Side-chain replacements in a nanobody against VapC

The target is the bacterial ribonuclease VapC: MSPVLLDTGPLVALVVGTDARHGWAIDQLKSMAPPLITCEAVIAEACFLLKREKLDPTEVIRLARAGLFEVRFDFGREAAVLQELMTRYRDQPMSFADACLVRLAELHPQSSVWTLDRDFKIYRRNRRSSIPLISPFD

The starting nanobody, numbered sequentially along its chain: EVQLVESGGGLVQPGGSLRLSCTASGMTQTVLFMGWYRQAPGNQRELAATIDLAGQIDYADSVKGRFTISRDKNTVYLQMNSLKPEDTAVYYCHLLVLTPRSGSAQYWGQGTQVTVSS

All structures and outcomes here are computed predictions, untested by experiment.

Round 1. With the starting nanobody as the template, what does L32F in CDR1 do?

Prediction: Affinity is lower. Binder Leu32 rests against target Leu29 and Lys30, whereas the Phe variant cannot be placed reliably. The rigid ring may fit poorly here.

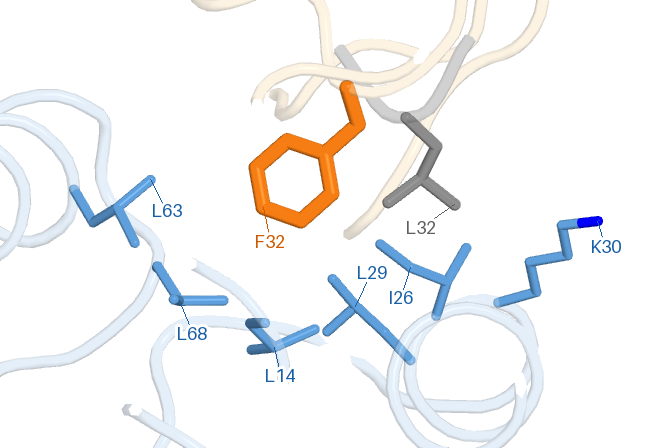
L32F near target Leu29 and Lys30, with the old side chain gray, the new one orange and target residues blue. Throughout, dashed lines are the polar contacts of just the one model drawn; some don't hold up in repeat predictions, and the text doesn't count them.

Round 2. How does S104Y in CDR3 fare?

Prediction: It performs about as well as the template, which stays. Ser104 shares a backbone hydrogen bond with target Lys30. In a shifted pose, Tyr instead bonds to the backbone of target Leu29 and packs against Leu29 and Pro34. Gains and losses appear to cancel.

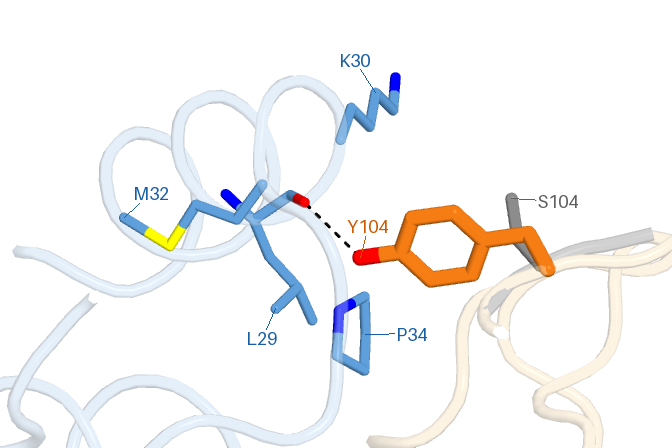
S104Y overlaid near target Leu29, Lys30 and Pro34.

Round 3. What follows from L96W in CDR3?

Prediction: It outperforms the template in silico and takes its place. Leu96 only grazes target Lys30, while Trp packs against it, as does binder Phe33 once the pose shifts. Aromatic rings plausibly suit the lysine's long hydrocarbon stem.

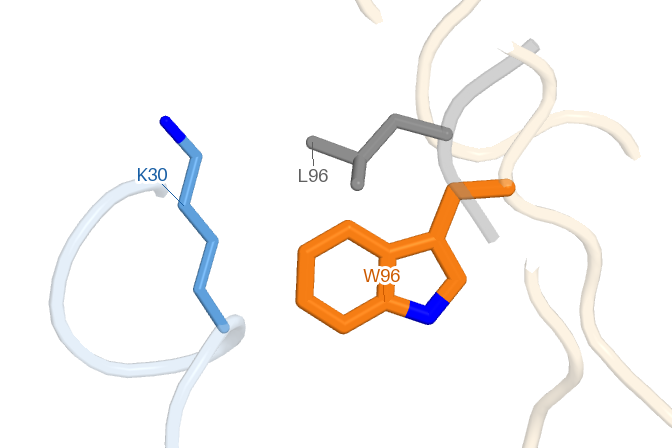
L96W beside target Lys30.

Round 4. What is the effect of P100K in CDR3?

Prediction: Affinity falls. Pro100 brushes target Ala66 and Gly67, and Lys packs against Gly67. Closer contact does not explain the decline, but losing proline's rigidity might.

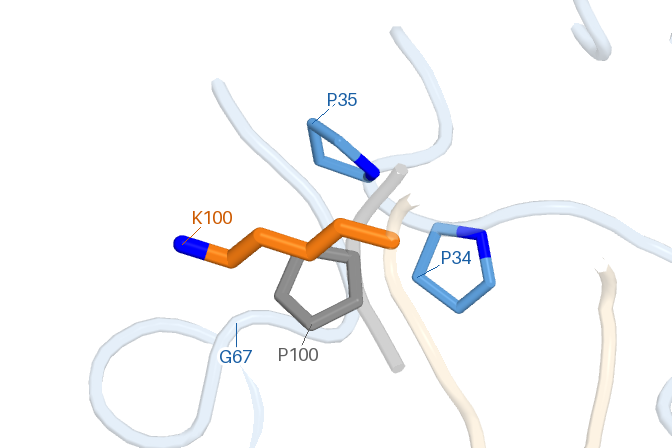
P100K overlaid near target Pro34 and Gly67.

Round 5. How does L98F in CDR3 compare?

Prediction: This variant underperforms in silico. Leu98 touches target Pro34, Ala66, Gly67 and Leu68. Phe keeps Pro34 and Leu68 and adds Leu29, but gives up the other two, while binder Asp52 leaves target Ile26. The ring seems to relocate the packing without extending it.

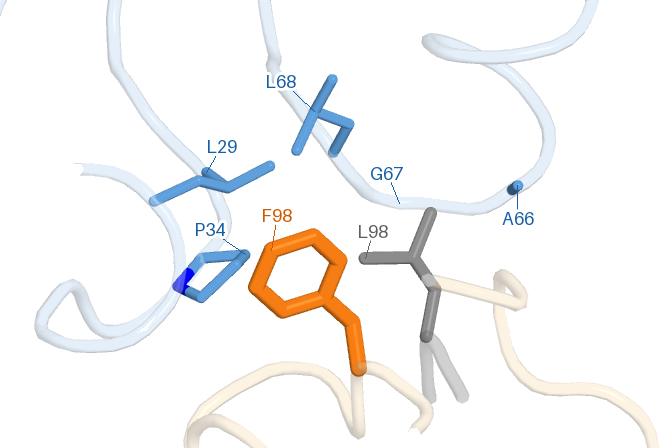
L98F among target Leu29, Pro34, Ala66, Gly67 and Leu68.

Round 6. What happens with Q56K in CDR2?

Prediction: Affinity is higher, and Lys56 joins the template. Gln56 lies against target Gly17 and His22, and Lys retains only Gly17. The benefit may come from the shifted pose, in which binder Thr30 hydrogen-bonds to the backbone of target Ala66, and the backbone of binder Leu53 to target Arg62.

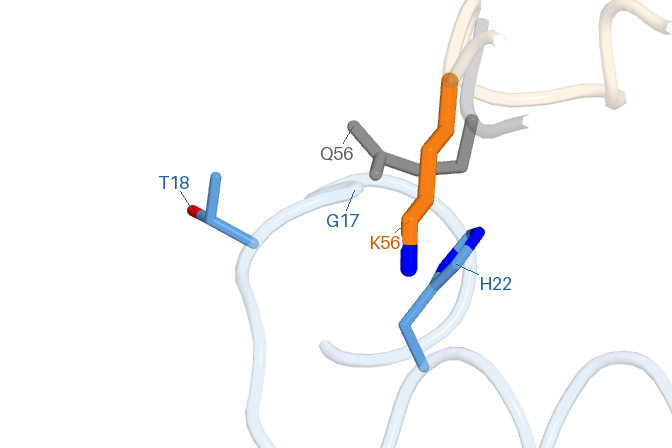
Q56K near target Gly17 and His22.

Round 7. What does G103I do in CDR3?

Prediction: Affinity is much lower. Gly103 skims target Met1, Met32 and Ala33, and with Ile no dependable pose emerges. The loop may need glycine's small size or backbone freedom.

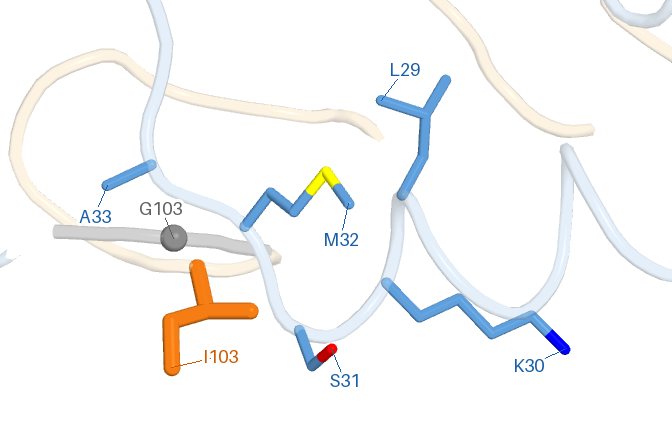
G103I near target Met32 and Ala33.

Round 8. How does L98R fare?

Prediction: It underperforms badly in silico. Leu98 now sits against target Leu29 and Pro34, but the Arg variant has no convincing placement. A charge is probably costly on this nonpolar patch.

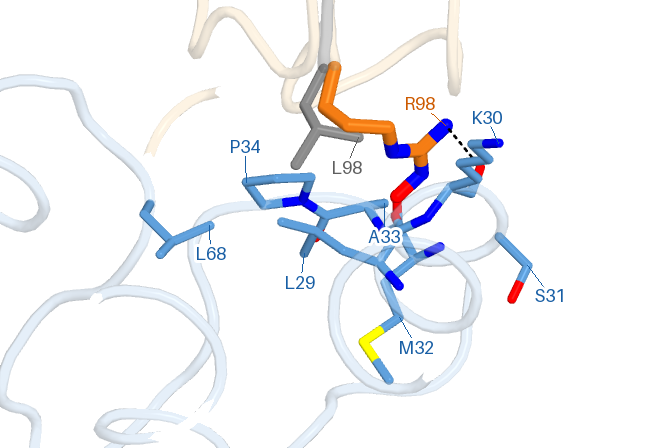
L98R near target Leu29, Pro34 and Leu68.

Round 9. What comes of S104K?

Prediction: Affinity drops. Ser104 packs against target Lys30 and hydrogen-bonds to its backbone, whereas Lys makes no lasting contact. Binder Arg101 also loses its backbone bond with target Pro34. Repulsion between the two lysines is a possible cause.

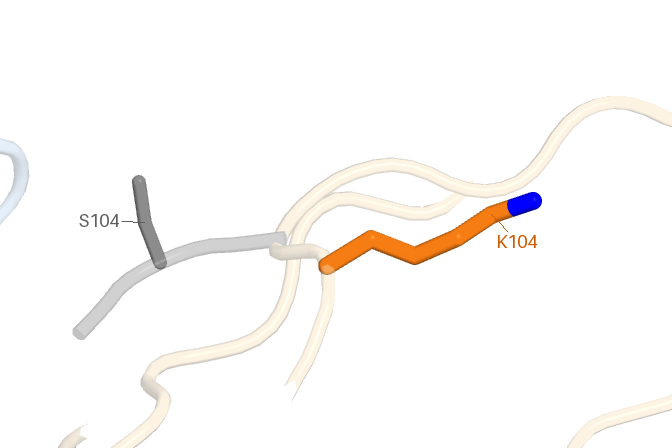
S104K overlaid, with no target residue near enough to draw.

Round 10. What is the effect of L98W?

Prediction: It outperforms the template in silico, so Trp98 is carried forward. To leucine's contacts with target Leu29 and Pro34, Trp adds Met32, Ala33, Leu36 and Leu68, plus a hydrogen bond to the Leu68 backbone. Indole seems to cover this patch more fully than Phe, and it can donate a hydrogen bond without carrying arginine's charge.

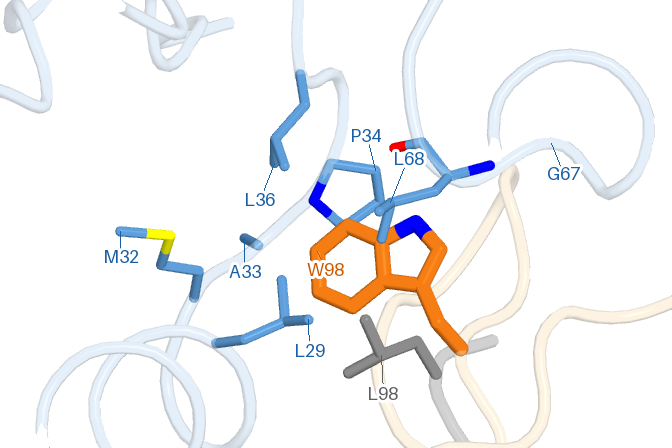
L98W among target Leu29, Met32, Pro34, Leu36 and Leu68.

Round 11. How does G103L compare?

Prediction: Affinity is far lower. Gly103 hardly reaches target Met32 and Pro34, while Leu presses against Met1 and Ser31. Binder Trp98 loses target Ala33 and switches its hydrogen bond from Leu68 to Leu29, and binder Pro100 leaves target Gly67. Bulk here apparently disturbs the loop.

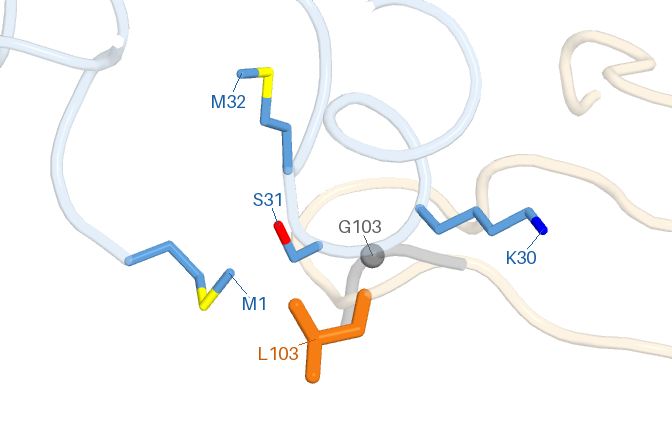
G103L overlaid near target Met1, Ser31 and Met32.

Round 12. What does Q29D/T30I/L53I, spanning CDR1 and CDR2, do?

Prediction: Affinity rises, and all three enter the template. Binder Gln29 only brushes target Ala66, while Asp packs against it and hydrogen-bonds through its own backbone to target Arg62. Ile30 trades threonine's bond to the Ala66 backbone for nonpolar contact with target Ala66 and Leu68. Ile53 keeps leucine's contact with target Ile26 but drops Leu63. No replacement can be credited alone.

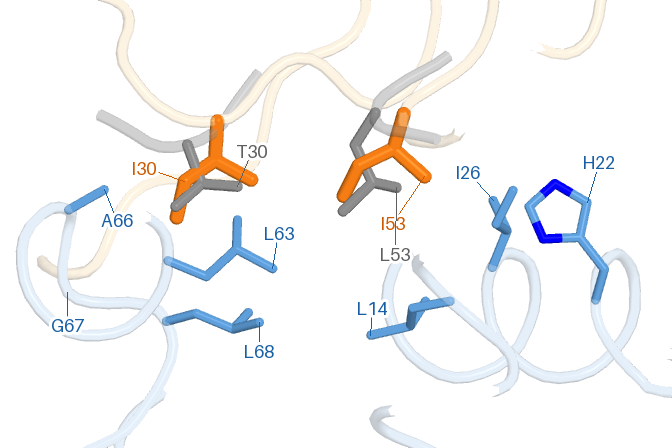
T30I/L53I near target Ile26, Leu63, Ala66 and Leu68.

Round 13. What follows from A54I in CDR2?

Prediction: The variant underperforms by a wide margin in silico. Ala54 nestles against target Val15 and Val16, and Ile exchanges Val16 for His22. Binder Ile53 loses target Ile26, and binder Ile30 loses target Leu68. The site seems too tight for a branched side chain.

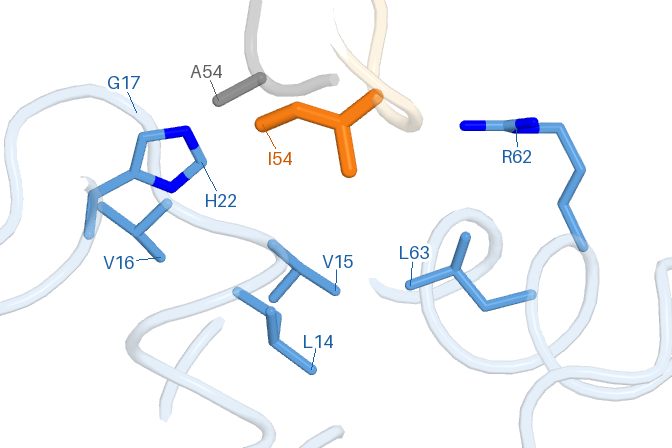
A54I near target Val15, Val16 and His22.

Round 14. How does S102I in CDR3 fare?

Prediction: Affinity is essentially unchanged, and the template stands. Ser and Ile alike scarcely reach target Pro34, so the added hydrocarbon probably has little to pack against.

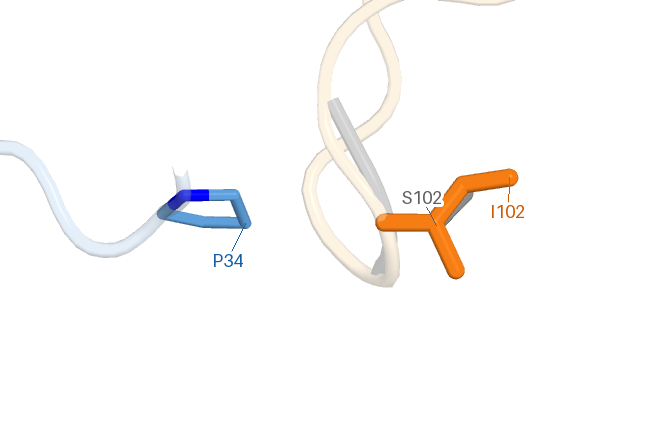
S102I beside target Pro34.

Round 15. What happens with A54L?

Prediction: Affinity falls steeply. Where alanine fits against target Val15 and Val16, Leu yields no trustworthy pose. Together with the Ile result, this suggests a size limit.

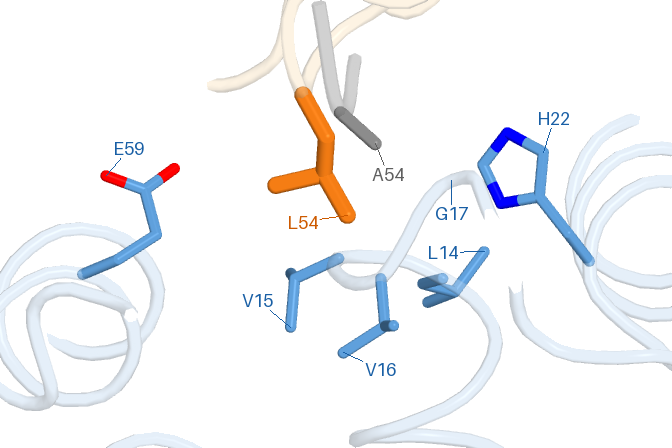
A54L laid onto the template's pose, near target Val15, Val16 and His22.

Round 16. What is the effect of S104G?

Prediction: It matches the template in silico and is not adopted. Ser104 packs against target Lys30, while Gly only grazes Lys30 and Met32. Binder Leu32 picks up contact with target Lys30, perhaps compensating. As with Tyr, serine appears dispensable.

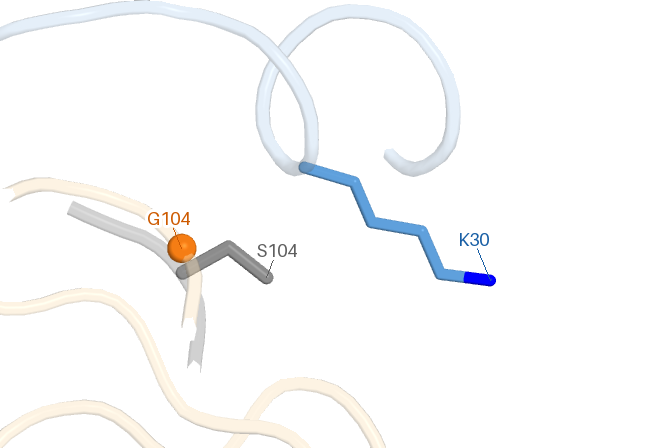
S104G beside target Lys30.

Round 17. What does G103L do on the present template?

Prediction: Affinity is again much lower. Glycine's faint contacts with target Met32 and Pro34 give way to Leu packing against Ser31 and Met32. Binder Pro100 loses target Gly67, but binder Trp98 and Arg101 gain hydrogen bonds, so contacts alone do not explain the drop. Loop strain may.

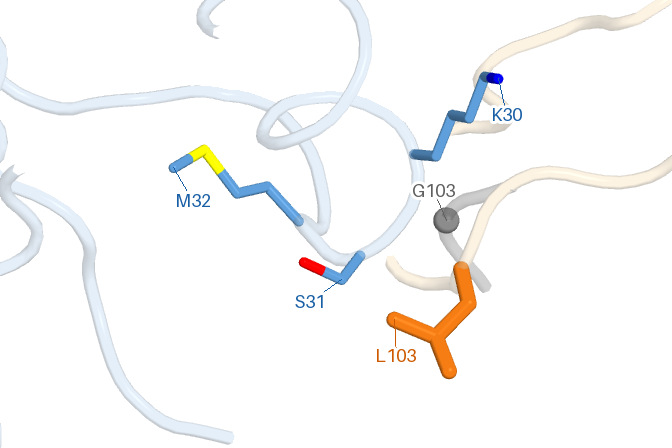
G103L overlaid near target Lys30, Ser31 and Met32.

The best design is the template from round 12, carrying Q29D/T30I/L53I/Q56K/L96W/L98W. Its modelled interface is confident, and its predicted affinity is far higher than that of the starting nanobody.

Its sequence is: EVQLVESGGGLVQPGGSLRLSCTASGMTDIVLFMGWYRQAPGNQRELAATIDIAGKIDYADSVKGRFTISRDKNTVYLQMNSLKPEDTAVYYCHLWVWTPRSGSAQYWGQGTQVTVSS

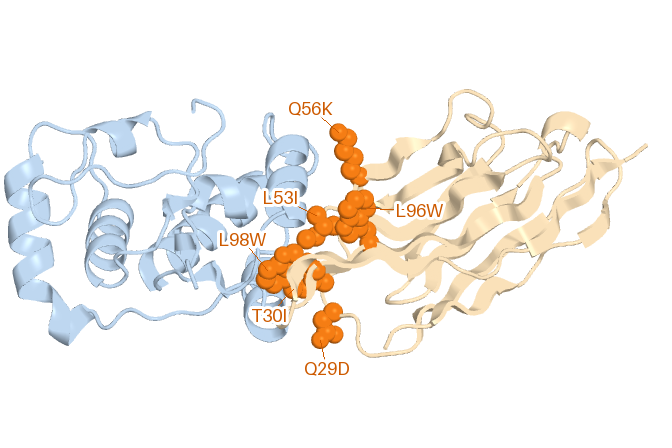
The final complex, with the target pale blue, the binder pale orange and the changed side chains as orange spheres.

Against VapC, the predictions favor two tryptophans in CDR3: Trp98 on the nonpolar patch of target Leu29, Pro34, Leu36 and Leu68, and Trp96 alongside binder Phe33 on target Lys30. In CDR2 they favor small Ala54 against target Val15 and Val16, and Lys56 by target Gly17, while binder Asp52 hydrogen-bonds to target His22. Binder Asp29, Ile30 and Ile53 are favored as a set, meeting target Arg62, Ala66, Leu68 and Ile26.

The predictions also favor keeping binder Leu32, Pro100 and Gly103. Binder position 102 tolerates Ile, and 104 tolerates Tyr or Gly, without gain. They argue most strongly against bulk at binder positions 54 and 103 and Arg at 98, and also against Phe at 32 or 98 and Lys at 100 or 104.